Client: My target is a putative bacterial toxin-antitoxin system toxin component of the PIN family: MKIVLDTNVLISALFWHGLPHKLLRLIEKGTFTLCITTVLLEELRDVLSRPFFLSRIKERKTSCEELLAAILDMAELYPDKKIDSVIKNDPDDDKVLSCALVSGAKYIITGDPHLLKLKNWSDISILTPHQFLNLIK

The starting design is an 83-residue minibinder: SARARFIRAAKRQFTRYAARNDNISEEEAKAFEELLKYLLKAAQKTPDDKWFFIYVLRLLKALQNAVEDDDDVEIFYEILEAA

Here is the predicted structure of the unmutated complex.
Amino acid sequence: MKIVLDTNVLISALFWHGLPHKLLRLIEKGTFTLCITTVLLEELRDVLSRPFFLSRIKERKTSCEELLAAILDMAELYPDKKIDSVIKNDPDDDKVLSCALVSGAKYIITGDPHLLKLKNWSDISILTPHQFLNLIK
Amino acid sequence: SARARFIRAAKRQFTRYAARNDNISEEEAKAFEELLKYLLKAAQKTPDDKWFFIYVLRLLKALQNAVEDDDDVEIFYEILEAA
């Protein structure tokens, strides 16, 4: 089963214990296929480069490259695809929608209210981590 | 090292991509993998980690584009010559 995680869910999974972290463990075990594009991976690197996350990376005695390699290692990489803007003034959400479309993912996992309002878009279900984990029980 | 791990992940991503793409033969996939290996070895010489990361992603994007468009094998060799 192919899924997409938005960047904030990925960040939360990397740094905190919780439902996003549980999702990432299931992806690592091969229960789900995480789909990603180079645009989304660049966005993840940009967030990891912020001072707050750099300090946390240093405390864990790891690196941005190690975390990016871990994500790239467990994911399937798809070509970038340009789509018409769906959510006004939020091009980061367009990257997530584009990734789901090009990969054939069935689910987008996000906490973003703008994405969640779509509920279903192009046969893709948009859910929170809590909603998705309850669905697959 | 972190760079070595990232390079291994990048190589595996291309192998996975080629395996799921019907428009590339095993022979072509192996040729692209050897070319990627050469280019990634050159990328390790990049002193700045940010530019190293960007360069590796640009290589992966260029390879995916060449595979998606059967006419773009020549474009991939042009990128190699530019490097």

How does it sit on the target?

Consultant: It has no reliable placement. Every structure and outcome here comes from computational prediction, with nothing measured in a lab.

Client: What does Ala10→Val/Gln13→Pro/Leu57→Met do to the binder?

Consultant: Predicted affinity is lower, so the start remains the baseline. Neither design docks convincingly, leaving no contacts to compare, though proline may disturb helix 1.

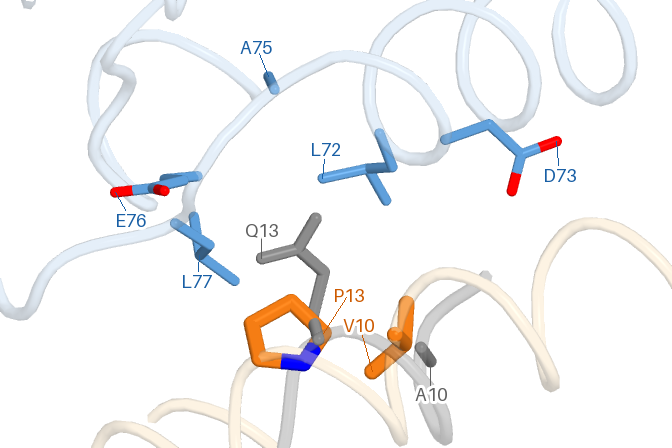
Gln13→Pro and Ala10→Val, old side chains gray and new ones orange, with target Leu72, Glu76 and Leu77 in blue. These views use one predicted model apiece and draw its polar contacts as dashes; a bond that most other predictions lack is treated as absent in the text.

Client: And Ser1→Asn/Ala9→Trp/Lys50→Ile/Phe53→Met?

Consultant: This candidate is predicted to bind more weakly and is dropped. Its placement is also uncertain, so contacts offer no explanation.

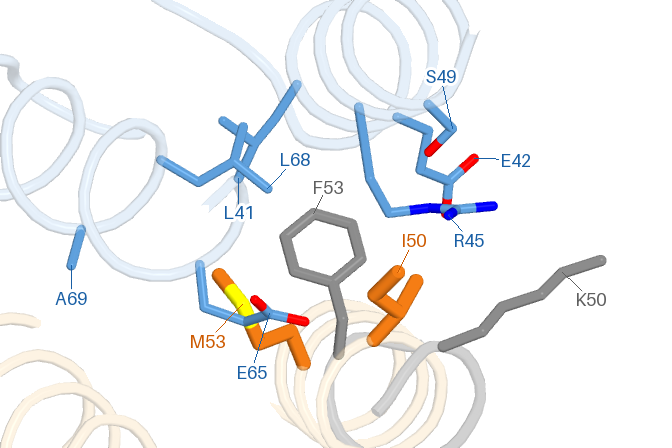
Phe53→Met and Lys50→Ile beside target Glu42, Arg45 and Leu68.

Client: What about Lys50→Asp/Leu57→Met/Gln64→Phe?

Consultant: It is predicted to improve binding and becomes the baseline. Helix 3 now has a defined seat: Asp50 forms a salt bridge with target Arg45, Met57 lies against target Thr38, Leu41 and Glu42, and Phe64 meets target Thr38, Leu77, Tyr78 and Pro79. Complementary charge and nonpolar packing plausibly help, but the credit can't be divided.

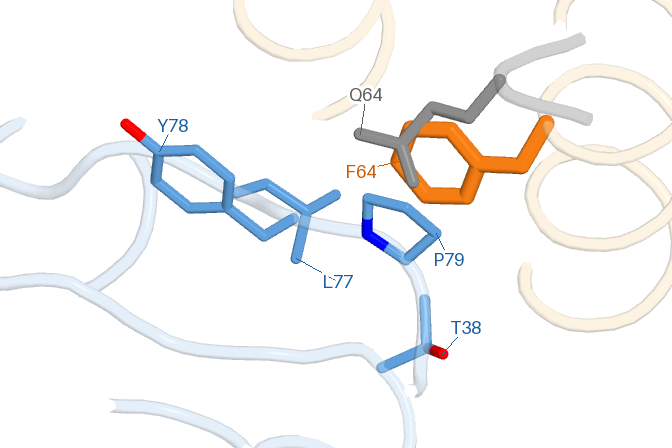
Gln64→Phe with target Thr38, Leu77, Tyr78 and Pro79.

Client: How does Phe53→Arg fare?

Consultant: It is predicted to be very damaging and isn't kept. Binder Phe53 rests on target Glu42, Arg45 and Leu68; with arginine, no dependable pose remains. Losing the ring and bringing positive charge near target Arg45 probably both hurt.

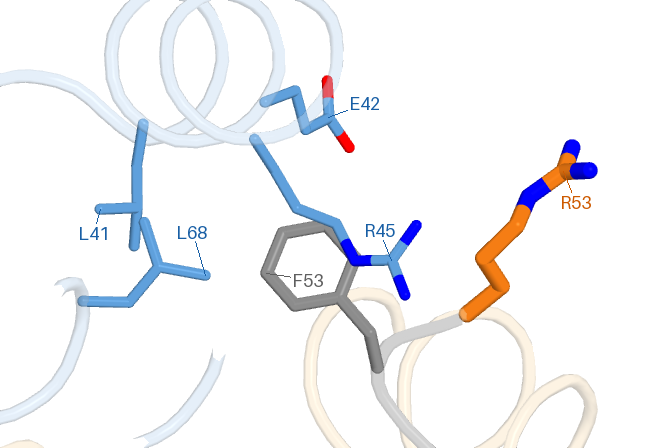
Phe53→Arg overlaid on the baseline's pose, with target Glu42, Arg45 and Leu68.

Client: And Arg20→Gln/Asn21→His/Asp49→Asn?

Consultant: Predicted affinity is higher, and the edits carry forward. Binder Asp49 sits close to the similarly charged target Glu65, whereas neutral Asn49 hydrogen-bonds to it, which may relieve repulsion. Gln20 gives up a marginal contact, and position 21 has no lasting one either way. Binder Arg16 also gains a hydrogen bond to the target's Leu77 backbone.

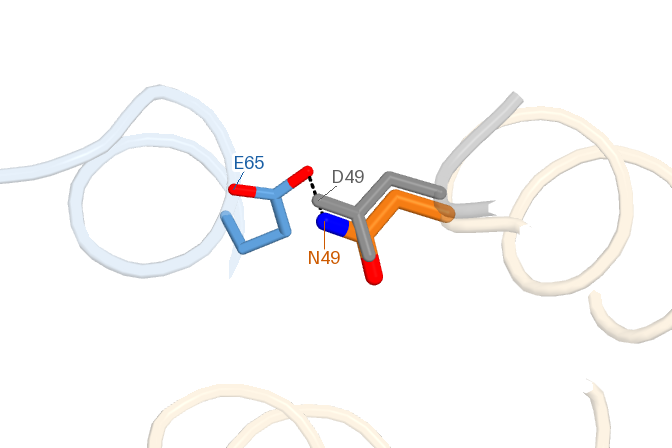
Asp49→Asn beside target Glu65.

Client: What comes of Gln44→Met/Thr46→Ala/Val73→Pro?

Consultant: The candidate is predicted to bind more tightly and takes over as baseline. These positions, in helix 2, a loop and helix 4, make no regular target contact before or after. Elsewhere, binder Asn49's backbone gains a hydrogen bond to target Arg45, while binder Arg12 loses one to target Asp73. The cause is unclear.

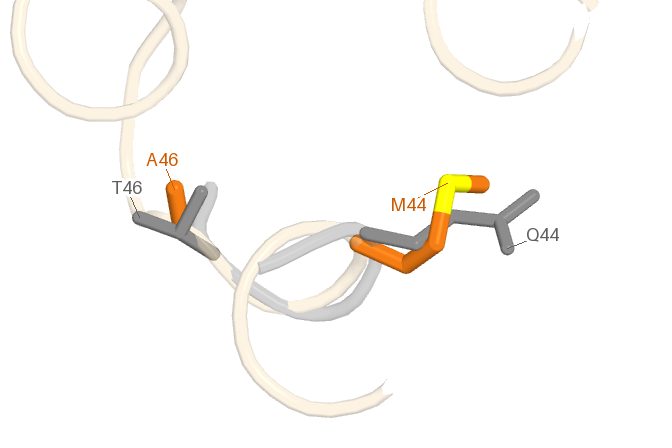
Gln44→Met and Thr46→Ala, with no target residue near enough to draw.

Client: How about Ala2→Leu/Arg5→His/Arg16→Asn?

Consultant: Predicted affinity is far lower, so the baseline stands. In its helix 1, Ala2 touches target Glu65 and Glu66, Arg5 pairs with target Glu66 and Asp73, and Arg16 with target Glu76. The candidate can't be placed reliably, perhaps because this acidic surface needs those positive charges.

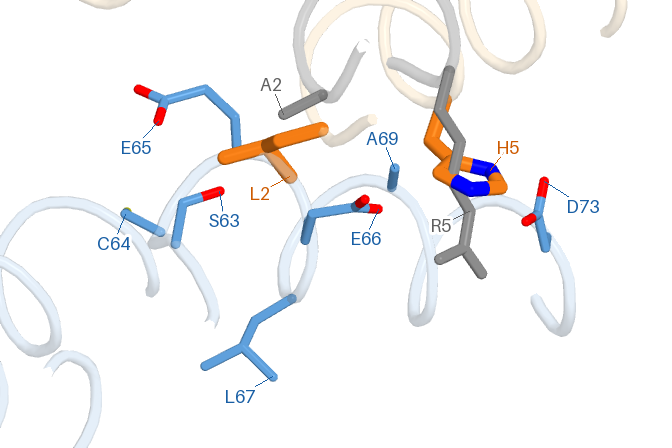
Arg5→His and Ala2→Leu overlaid on the baseline's pose, with target Glu65, Glu66 and Asp73.

Client: And Ala2→Met/Ala10→Leu/Met57→Asn?

Consultant: These are predicted to impair binding greatly and are discarded. Asn57 hydrogen-bonds to target Glu42 but gives up methionine's packing on target Thr38 and Leu41. Met2 shifts to target Ser63, and Leu10 presses on target Leu72. Lost nonpolar contact at 57 is a plausible cause, though it isn't isolated.

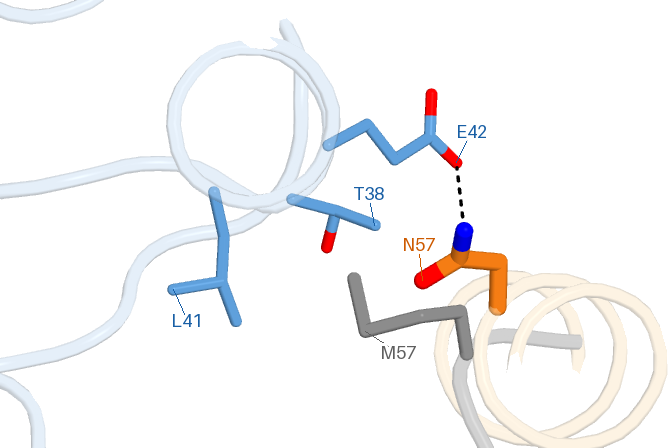
Met57→Asn with target Thr38, Leu41 and Glu42.

Client: What about Ala10→Val/Glu34→Arg/Lys37→Ser/Glu81→Lys?

Consultant: The set is predicted to be advantageous and joins the baseline. Val10, like alanine, only grazes target Leu72, and the others lie outside the interface. Binder Ala9 and Leu60 gain packing on target Ala69 and Thr38 respectively, while binder Asn49 loses its hydrogen bond to target Glu65. A more positive net charge might suit this acidic site.

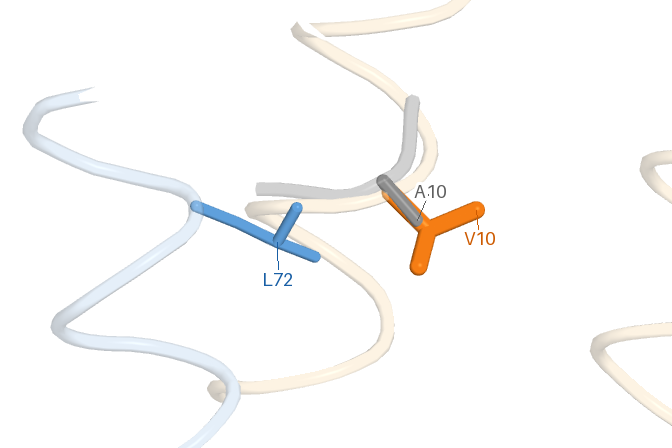
Ala10→Val beside target Leu72.

Client: And Ala43→Val/Glu68→Asp/Ala83→Leu?

Consultant: They are predicted to be tolerated, without gain, and aren't adopted. Either acid at binder position 68 just brushes target Pro79, and the other positions don't engage the target.

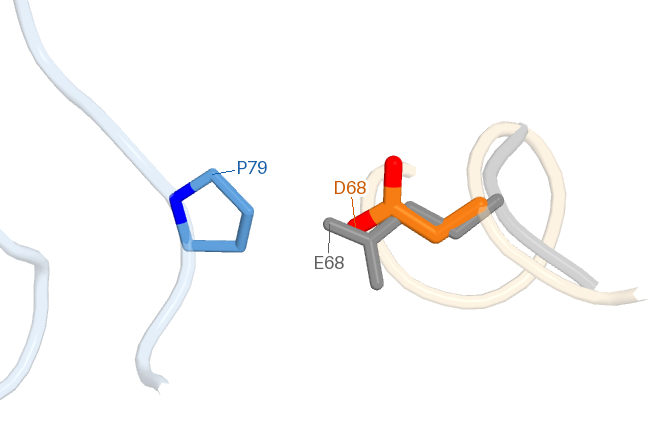
Glu68→Asp beside target Pro79.

Client: What does Leu59→Tyr do?

Consultant: It is predicted to improve binding and is retained. Neither side chain at this helix 3 position holds a target contact, so the interface doesn't explain it. An effect on the binder's own fold is possible.

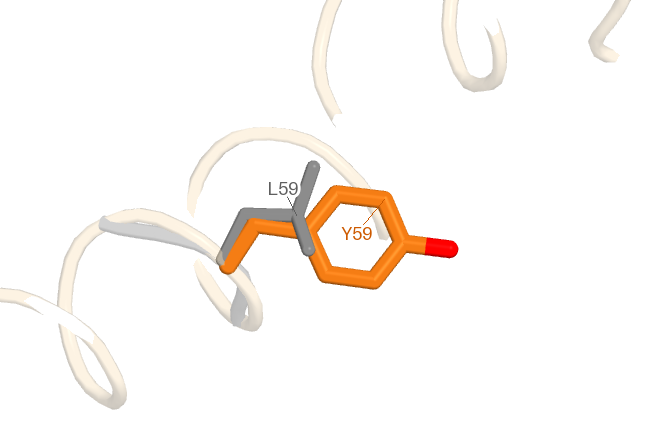
Leu59→Tyr, with no target residue close enough to show.

Client: And Phe52→Met?

Consultant: Predicted affinity is about the same, so Phe52 stays. Its ring leans on target Glu65, which methionine hardly reaches, suggesting that this contact contributes little.

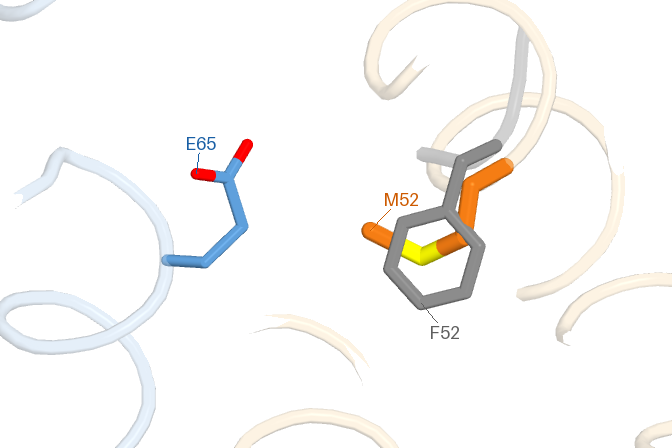
Phe52→Met beside target Glu65.

Client: How does Gln13→Pro fare alone?

Consultant: The candidate is predicted to bind far more weakly and is set aside. Binder Gln13 hydrogen-bonds to the target backbone at Leu72, Ala75 and Leu77. Proline loses all of that, and binder Arg16's salt bridge to target Glu76 goes too. Proline can't donate hydrogen bonds and may also distort helix 1.

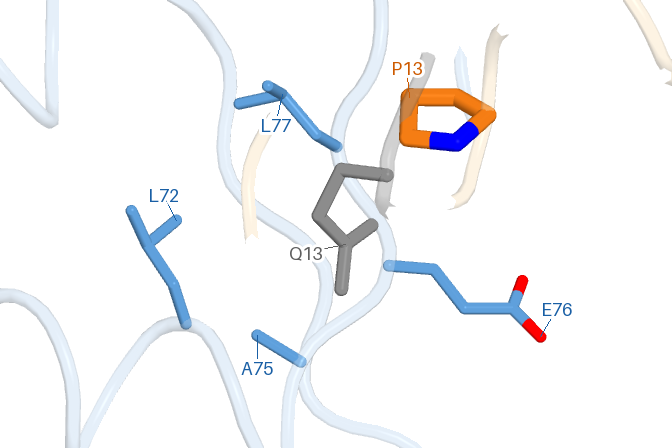
Gln13→Pro with target Leu72, Ala75, Glu76 and Leu77.

Client: What about Arg5→Leu/Val10→Leu/Gln13→Arg/Asp50→Asn?

Consultant: Predicted affinity is much lower, and nothing carries forward. The docking becomes uncertain. Besides enlarging peripheral Val10 and replacing Gln13, the edits remove the charges that pair with target Asp73 and Arg45, so several losses could contribute.

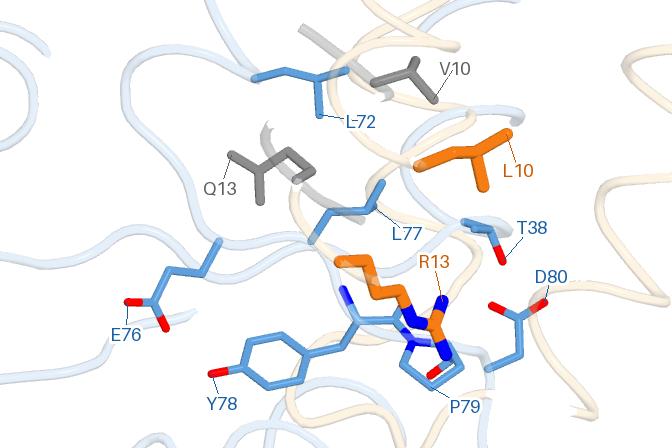
Gln13→Arg and Val10→Leu overlaid on the baseline's pose, with target Leu72, Glu76 and Leu77.

Client: And Ala2→Lys/Gln13→Glu/Asn49→His/Leu60→Ile?

Consultant: This is predicted to be severely damaging, so the baseline holds. The original residues meet target Glu66, Leu77, Arg45 and Thr38 respectively, while the candidate has no trustworthy placement. Glu13 would lack glutamine's hydrogen-bond donor and put an acid beside target Glu76, though the other edits may share the blame.

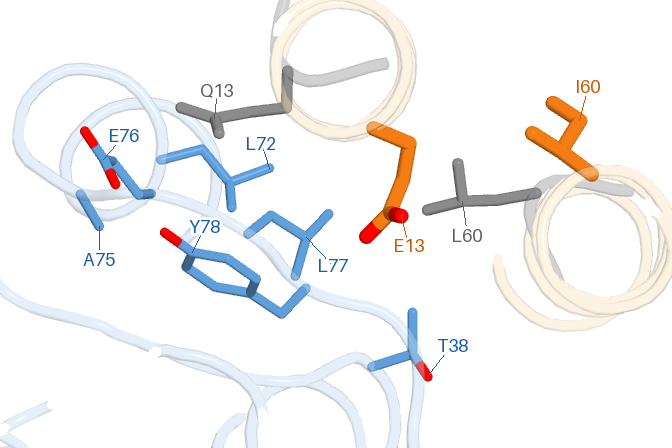
Gln13→Glu and Leu60→Ile overlaid on the baseline's pose, with target Thr38, Leu72, Glu76 and Leu77.

Client: What happens with Gln13→Tyr/Arg16→Trp/Phe53→His?

Consultant: It is predicted to impair binding sharply and is rejected. No clear pose survives. Bulky rings at 13 and 16 probably can't reproduce the bonds to the target's backbone and Glu76, and His53 offers target Leu68 a more polar partner.

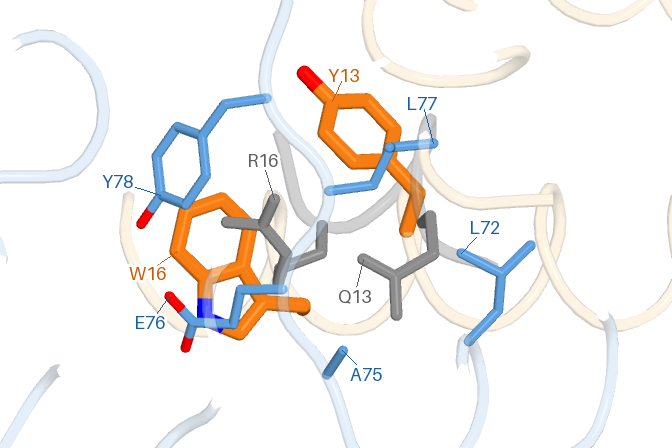
Gln13→Tyr and Arg16→Trp overlaid on the baseline's pose, with target Ala75, Glu76 and Leu77.

Client: And Ala9→Lys/Tyr17→Glu/Leu60→Thr?

Consultant: Predicted affinity is far lower, leaving the baseline unchanged. Lys9 gains a salt bridge to target Asp73 but leaves target Ala69, Glu17 loses tyrosine's contact with target Tyr78, and Thr60 only skims target Thr38. The new charge pair apparently can't make up for the lost packing.

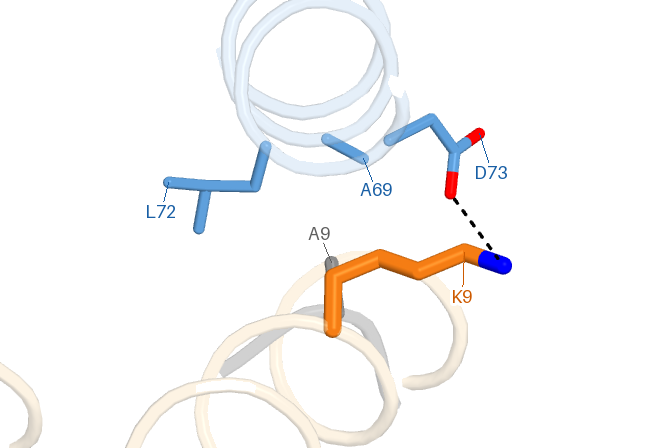
Ala9→Lys with target Ala69, Leu72 and Asp73.

Client: How about Ala18→Thr/Phe52→Met/Asn65→Ala?

Consultant: The combination is predicted to be neutral and isn't taken up. Met52 again loosens contact with target Glu65, while binder positions 18 and 65 stay out of the interface.

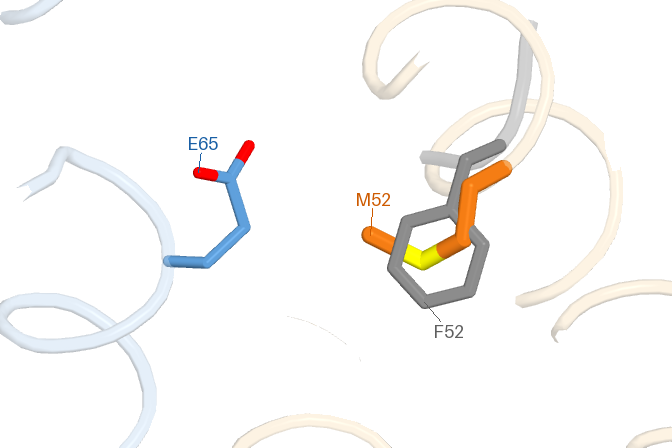
Phe52→Met with target Glu65.

Client: And Ala9→Val/Tyr17→Glu/Leu60→Gln?

Consultant: It is predicted to bind much more weakly and is left behind. Its position on the target is unresolved. Valine may crowd target Ala69 and Leu72, where alanine fits, and the polar replacements probably sacrifice packing on target Tyr78 and Thr38.

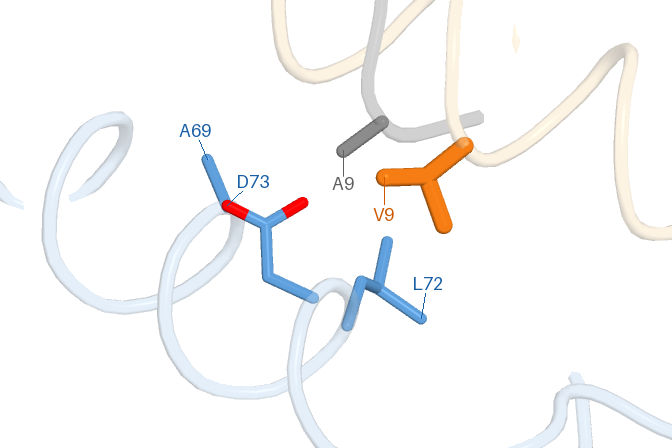
Ala9→Val with target Ala69, Leu72 and Asp73.

Client: Which design comes out best overall?

Consultant: The baseline that adds Leu59→Tyr, with a confidently modelled interface and far higher predicted affinity than the start: SARARFIRAVKRQFTRYAAQHDNISEEEAKAFERLLSYLLKAAMKAPDNDWFFIYVMRYLKALFNAVEDDDDPEIFYEILKAA

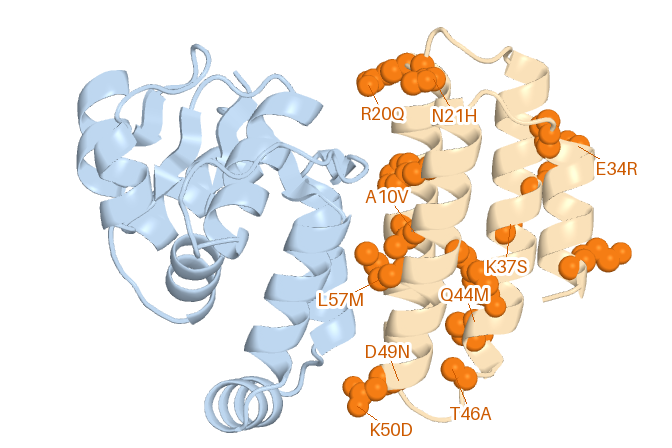
The whole final complex, target pale blue and binder pale orange, with side chains that differ from the start as orange spheres.

Client: So what does this target want from a binder?

Consultant: The predictions favor an interface carried by helices 1 and 3. On helix 1, that means glutamine at 13 to bond with the target backbone, arginines at 5, 12 and 16 facing target Asp73 and Glu76, and Phe6, a small Ala9 and Tyr17 for packing. On helix 3, they favor aromatic Phe53, nonpolar Met57, Leu60 and Phe64 around target Thr38, Asp50 opposite target Arg45, Lys61 opposite target Glu42, and neutral Asn49 beside target Glu65. Tyrosine is preferred at 59, and 52 accepts methionine.

The clearest things to avoid, each predicted from a single edit, are proline at 13 and arginine at 53. Grouped edits also argue, less directly, against removing the salt bridges or making positions 17, 57 and 60 more polar.